The surface this binder covers is the face of a sheet with a helix running beside it. Greasy side chains fill the middle, and acidic ones sit around the edges. It belongs to a DUF7718 domain-containing protein from Micromonosporaceae; DUF marks a domain of unknown function. The binder is a minibinder of 93 residues. The structures here are models, and every gain or loss in binding is a forecast, not a laboratory result. Whether any of these designs really binds is unknown.

The target chain reads: MGKRPGKPKVGELADMTIRPPEPEPYELPPPDECEEIEGWVGLSDEDELRTRFMLWQDRYMVDFAIMQLARASGRWIQVARIDTCHRHVHRHQLSRDSPEDEHGTVYPLEAIPADGGWEVVDRWYDESLTLMQNEWQTYLGRWNGDRP

The binder we start from reads: QPRRFVIVVDDDDDEPRIRPRIAPADDDEEIVSTPRRTVIAFDIDDDDDDDIQDEVTRRVEESIKKLKLSKKAKRLLRLALRFLLRLIRAFSR

Folding the sequences together gives this model.
Amino acid sequence: MGKRPGKPKVGELADMTIRPPEPEPYELPPPDECEEIEGWVGLSDEDELRTRFMLWQDRYMVDFAIMQLARASGRWIQVARIDTCHRHVHRHQLSRDSPEDEHGTVYPLEAIPADGGWEVVDRWYDESLTLMQNEWQTYLGRWNGDRP
Amino acid sequence: QPRRFVIVVDDDDDEPRIRPRIAPADDDEEIVSTPRRTVIAFDIDDDDDDDIQDEVTRRVEESIKKLKLSKKAKRLLRLALRFLLRLIRAFSR
């Protein structure tokens, strides 16, 4: 078999060049290095936001969920949420007519990269608060079956 | 419109929790302190200028100095304050 001048082993190069790059998933830091904080915003007598966010090293927001709840039938029912689950920022639009569907209609907003992903999470926390402040009545209408 | 800011501190032996709340100022619901629950509450008039964030910070830091909170609860309250200010920016326009 012929020698290859000055090159690394063929198997090592082929393995590196043949395999499709697998995306590195965004992963949360170890739980014992994080603090979880829950919050609450009263929107009306019958409507509230429930917030949850996770801080790493007392500095970085690495995960959040912002849930819109409405009082219906004697209970607090989720209407919509924006969260960072599954390596994406997603908005979930729920429906009164499908109460068993915890995910509803999912609107992807932005992928969270493995490298630097907390910057995306931190920015979307502010953006999600702005969306909820501006749109919660629209989301409530959609949950209730009103036309957009 | 005046807004009521409430921070509930549940200082459980094992797992303190900090729950900031922003409500309309005409909310008559009182949140009562108990041995495990400390309440920091104040109203801020919407006619106030851009100093709302400074006032919330001052009120919370005064409370940290005066209250018998665990070391962990104090740390969490200061962390939560940083993020409460972002809630205030979004909902106190």

Two parts of the binder do the modelled work. Its second strand lies along the target strand around Trp40: the backbones of Pro20 and Ile22 hydrogen-bond to the backbones of target Trp40 and Gly42, while the Arg21 side chain rests on Trp40. Its second helix supplies most of the side chains. Arg75 forms salt bridges with target Glu35 and Asp58, and Arg86 does so with target Asp122 and Asp126. Between and beyond them, Leu76, Leu79, Phe83, Leu87, Ala90 and Phe91 cover a largely hydrophobic strip. This starting design is our first incumbent, the one every candidate has to beat.

The first candidate carries one swap, Asp12Leu, in a loop of the binder. It is predicted to bind about as well as the incumbent, so the incumbent stays. Neither the old aspartate nor the new leucine has a steady partner on the target. The modelled pose does shift, and the Arg82 side chain loses its hydrogen bond to the backbone of target Asp58. That loss carries no visible penalty here, which hints that this bond matters little.

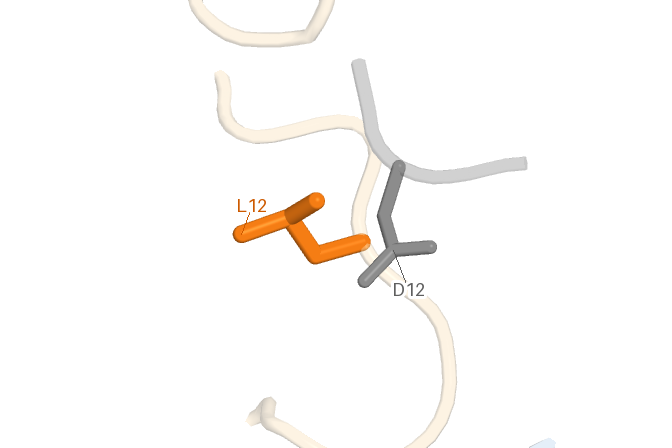
Asp12Leu in the binder, old side chain gray and new one orange; no target residue, which would be blue, is close enough to be drawn. These views use one predicted model apiece and draw its polar contacts as dashes; the description keeps to bonds found in a majority of the models.

Next, a candidate with two swaps on the binder's first strand, Arg4Ala and Ile7Arg. Binding is predicted to be far worse, and the incumbent stays. Neither original residue holds a steady contact with the target, and with both replaced the model no longer settles on a trustworthy placement. Lost contacts therefore can't account for the drop, and since the swaps arrive together, we can't say which one does the damage.

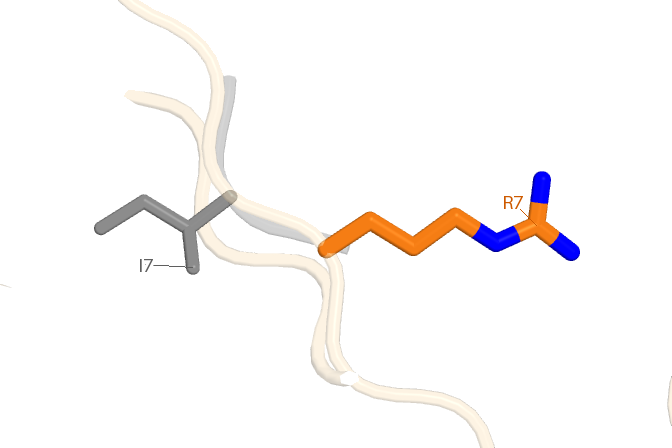
Ile7Arg on the binder's first strand, with no target residue close enough to be drawn.

Now we move to the helix, with a single swap, Arg86His. This is predicted to weaken binding severely, and the incumbent keeps its place. In the incumbent, the Arg86 side chain hydrogen-bonds to the backbone of target Asp122 and forms salt bridges with Asp122 and Asp126. With histidine there, the model offers no reliable arrangement. A likely reason is charge: arginine is dependably positive, whereas histidine is mostly neutral at ordinary pH, a poor match for two aspartates.

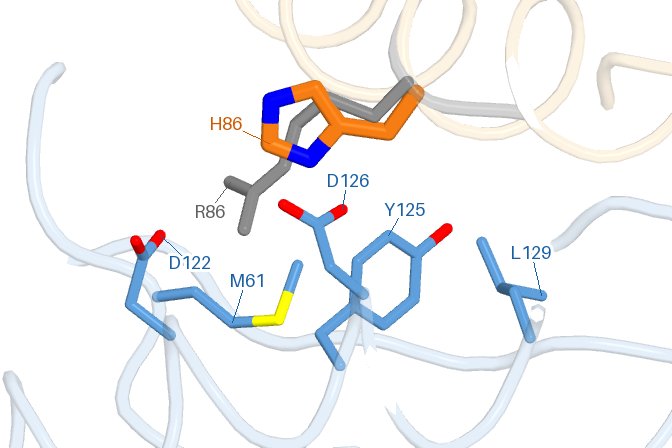
Arg86His beside target residues Met61, Asp122, Tyr125, Asp126 and Leu129.

The following candidate pairs Ile18Lys on the second strand with Phe83Leu on the helix. It is predicted to bind far worse, so nothing carries forward. Ile18 only grazes target Ile37 and Glu38. Phe83 does more, covering target Phe53, Leu55 and Met61. The candidate's own pose can't be trusted, so its new contacts are unknown. The lysine brings charge close to Ile37, and the leucine gives up an aromatic ring; either could hurt, and this pair doesn't tell them apart.

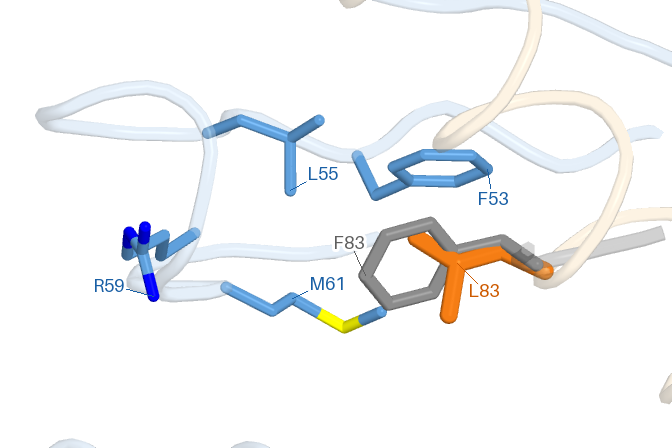
Phe83Leu beside target residues Phe53, Leu55, Arg59 and Met61.

Position 83 comes up again, this time as Phe83Gln together with its neighbour, Arg82Asp. This candidate is predicted to bind about the same as the incumbent, which stays. Asp82 finds no steady partner, so the side-chain hydrogen bond to the backbone of target Asp58 is gone. Gln83 still touches target Phe53 but no longer covers Leu55 or Met61. The pose moves as well. On contacts alone one might expect a loss, and the contacts don't explain why none is predicted. It should also make us careful about blaming position 83 for the previous candidate's fall.

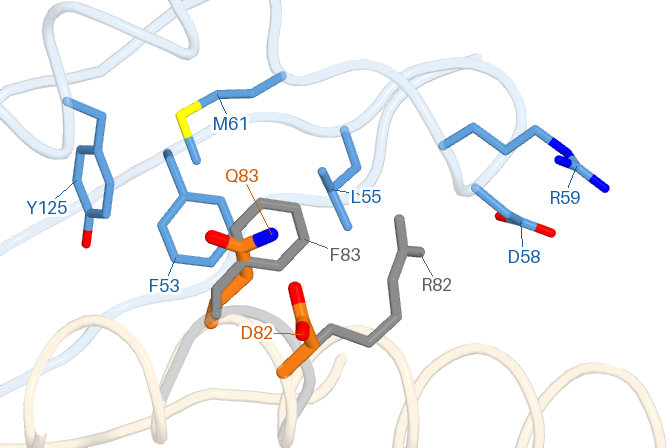
Phe83Gln and Arg82Asp beside target residues Phe53, Leu55, Asp58, Arg59, Met61 and Tyr125.

Further up the same helix, a candidate combines Leu76Asn with Leu79Tyr. It is predicted to bind worse, a plain loss though not among the largest, and the incumbent holds. Leu76 had rested against target Glu35, and Leu79 against Leu55 and Asp58. No dependable pose replaces those contacts. Asparagine is more polar than leucine and tyrosine is bulkier, so one or both may suit this stretch poorly, but the two effects can't be separated.

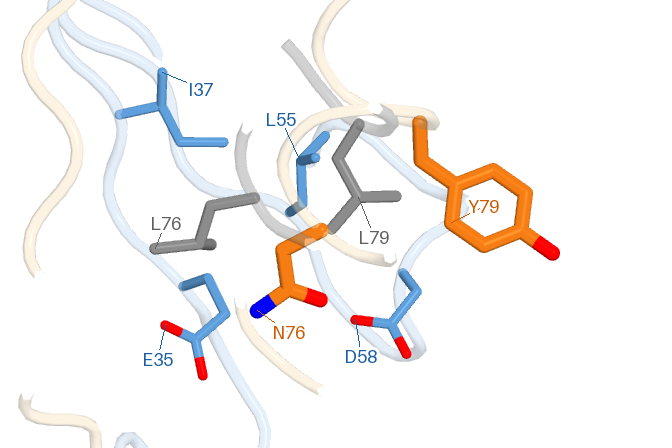
Leu76Asn and Leu79Tyr beside target residues Glu35, Ile37, Leu55 and Asp58.

Then come Arg21Leu on the second strand and Phe91Tyr near the end of the helix. The pair is predicted to weaken binding, again plainly, and is set aside. Arg21 had lain on target Trp40. Phe91 had been surrounded by target Val41, Leu43, Leu49, Leu129 and Gln133. The variant's placement is uncertain. Tyrosine is close to phenylalanine in shape but adds a polar hydroxyl, which may be unwelcome among so many hydrophobic neighbours. Still, the loss of Arg21 could be just as responsible.

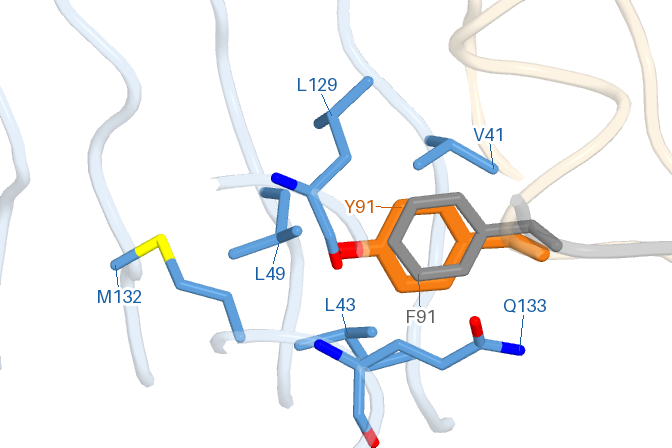
Phe91Tyr beside target residues Val41, Leu43, Leu49, Leu129, Met132 and Gln133.

The next candidate changes two helix arginines at once, Arg75Gly and Arg86Tyr. Predicted binding falls steeply, and the incumbent stays. Arg75 had paired with target Glu35 and Asp58, Arg86 with Asp122 and Asp126, and no confident arrangement takes their place. The swaps strip two positive charges from a helix facing four acidic residues, which plausibly explains the fall. The share belonging to Arg75 remains open, because Arg86His already showed that changing position 86 alone can be costly.

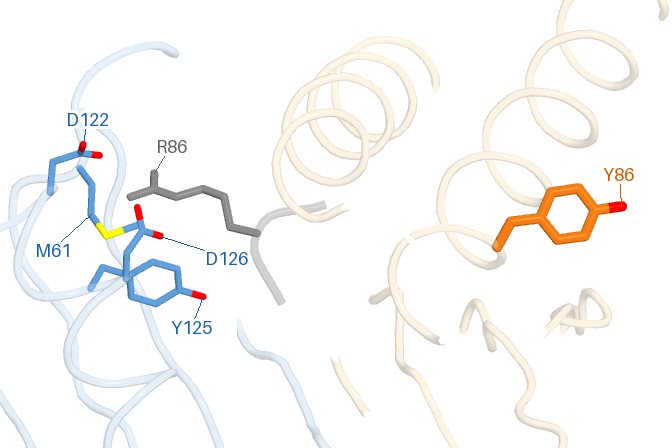
Arg86Tyr beside target residues Met61, Asp122, Tyr125 and Asp126.

Here is a gentler pair, Arg4Lys on the first strand and Arg93Lys at the end of the chain. It is predicted to bind better, and it becomes the new incumbent. Both swaps keep the positive charge. Position 4 has no steady partner before or after, and position 93 lightly touches target Gln133 in both versions. The listed contacts therefore don't explain the gain, nor do they say which lysine matters.

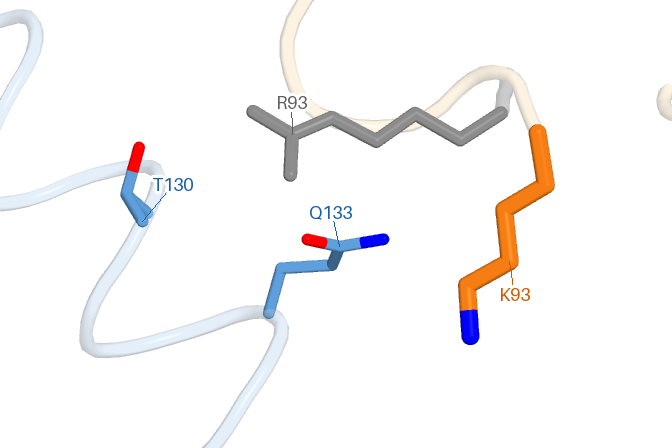
Arg93Lys beside target residues Thr130 and Gln133.

Building on those two lysines, we try a single swap, Leu79Ile. It is predicted to strengthen binding, so the incumbent now carries Arg4Lys, Arg93Lys and Leu79Ile. Ile79 keeps its contact with target Asp58 but gives up Leu55. Meanwhile the neighbouring Leu76 gains a contact with target Ile37. Leucine and isoleucine are equally greasy and differ only in branching, so a slightly better fit along the helix is a reasonable guess, no more.

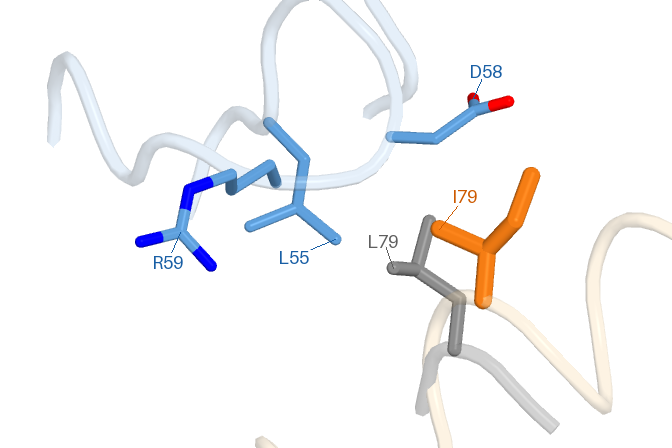
Leu79Ile beside target residues Leu55, Asp58 and Arg59.

Back to the first strand for Asp10Thr. The candidate is predicted to bind far worse, and the incumbent remains. Position 10 has no steady target contact with either residue. Elsewhere the changes run both ways: Leu87 gains target Val41 and Phe91 gains Leu43, while Ala23 loses Trp40 and Leu76 loses Ile37. That mixed exchange doesn't explain so large a drop.

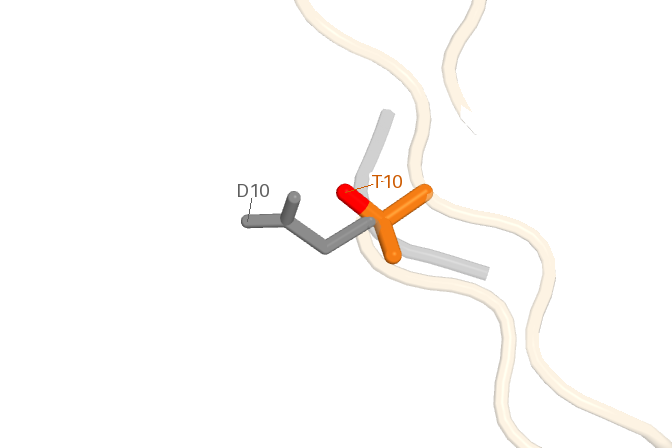
Asp10Thr on the binder's first strand, with no target residue close enough to be drawn.

The same Asp10Thr returns, now joined by Ala90Val on the helix. Binding is again predicted to be far worse, and the incumbent stays. Thr10 now brushes target Glu35 and Glu36. Val90 touches Leu129 and Gln133, but the backbone hydrogen bond from position 90 to Gln133 is gone. The pose shifts more broadly: the first strand gains backbone hydrogen bonds, Lys4 to target Gly42 and Val6 to Trp40, while Pro20 loses its contacts with Ile37 and Gly39. Since Asp10Thr alone was already this damaging, the valine can't be held to account.

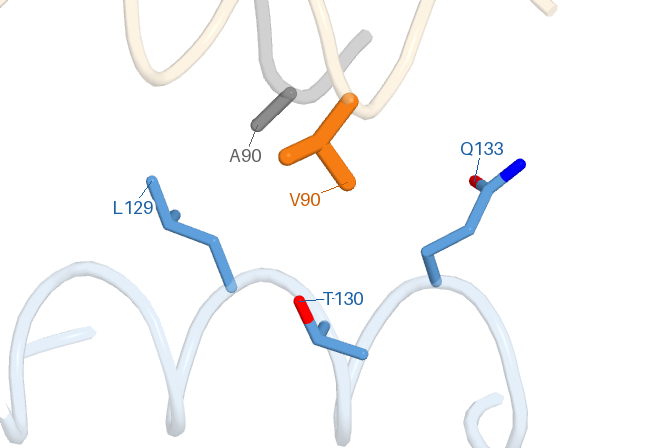
Ala90Val beside target residues Leu129, Thr130 and Gln133.

Another pair follows, Val6Arg on the first strand and Asp26Glu in a loop. It is predicted to weaken binding severely, leaving the incumbent untouched. Neither original residue steadily meets the target, and the new pose is unreliable. Asp26Glu preserves the negative charge, so the larger change in chemistry is at position 6, but this candidate alone can't assign the blame.

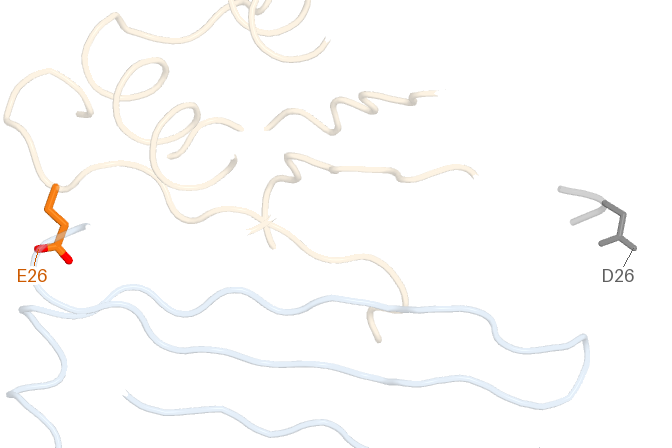
Asp26Glu in a binder loop, with no target residue close enough to be drawn.

So consider Val6Arg by itself. It, too, is predicted to bind far worse, and the incumbent stays. The arginine is enough to cause a large drop without any help from position 26. With no steady target contact lost at position 6, the cause may lie within the binder, where a charged side chain replaces a greasy one, though the contacts can't confirm that.

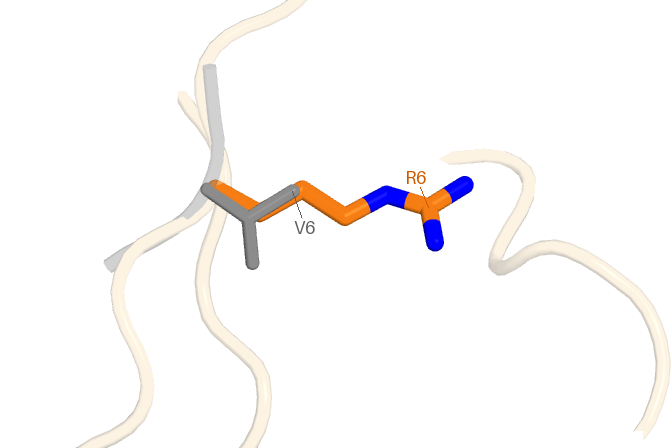
Val6Arg on the binder's first strand, with no target residue close enough to be drawn.

Val6Arg appears once more, accompanied by Asp13Gly in a loop. This candidate is predicted to bind better than the incumbent and takes its place. Neither Arg6 nor Gly13 steadily touches the target, and Leu76 even loses its contact with Ile37. The contacts don't explain the gain. What we can say is that Asp13Gly turns a harmful Val6Arg into part of a favorable pair; Asp13Gly on its own is untested.

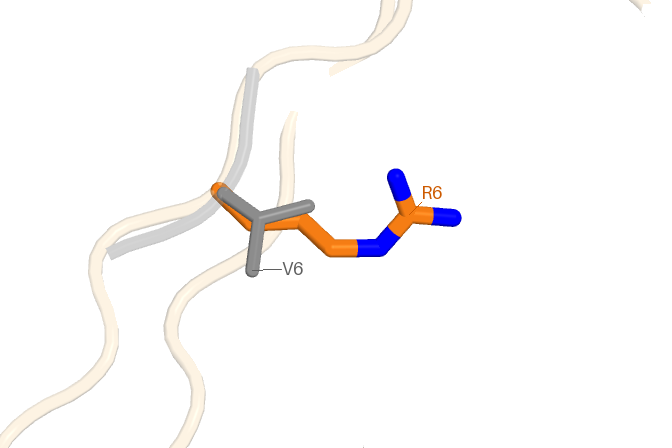
Val6Arg as it sits alongside Asp13Gly, with no target residue close enough to be drawn.

That candidate is the overall best. It carries Arg4Lys, Val6Arg, Asp13Gly, Leu79Ile and Arg93Lys, and is predicted to bind far better than the starting design.

The best design reads: QPRKFRIVVDDDGDEPRIRPRIAPADDDEEIVSTPRRTVIAFDIDDDDDDDIQDEVTRRVEESIKKLKLSKKAKRLLRIALRFLLRLIRAFSK

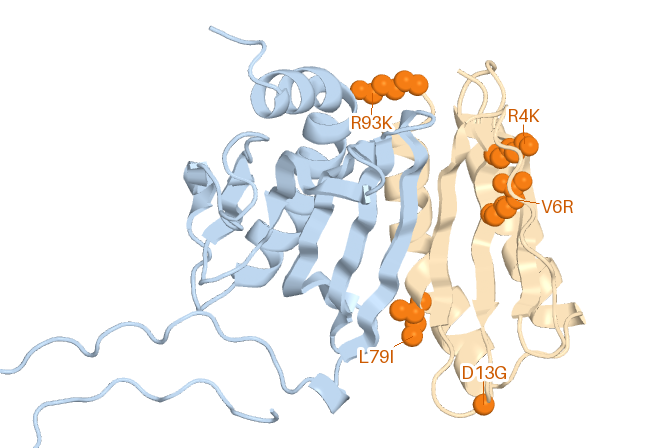
The whole final complex, target pale blue and binder pale orange, with the side chains that differ from the start as orange spheres.

What, then, does this target want from a binder? The predictions favor a helix with positive charge where the target is acidic. Arg86, facing Asp122 and Asp126, has the clearest case, since histidine alone is costly there. Arg75, facing Glu35 and Asp58, looks worth keeping for the same reason, though it was only changed alongside Arg86. Between the arginines, position 79 favors a compact greasy side chain, isoleucine over leucine; tyrosine fared poorly, but only in company with Asn76. Phe91 suits its hydrophobic surroundings, and swapping it for tyrosine is a doubtful move, though not one tested alone. Phe83 covers a greasy patch in the final model, yet its importance is unsettled, because glutamine passed without penalty when paired with Asp82. The Arg82 hydrogen bond likewise seems dispensable.

On the second strand, the modelled backbone pairing of Pro20 and Ile22 with the target's Trp40 and Gly42 is a feature to preserve, and Arg21 over Trp40 is a sensible residue to leave in place, though its own contribution was never isolated. Finally, the predictions advise care even where the binder doesn't touch the target. Keep Asp10 rather than threonine, and avoid Val6Arg unless Gly13 comes with it. A residue without a partner across the interface can still decide how a design fares.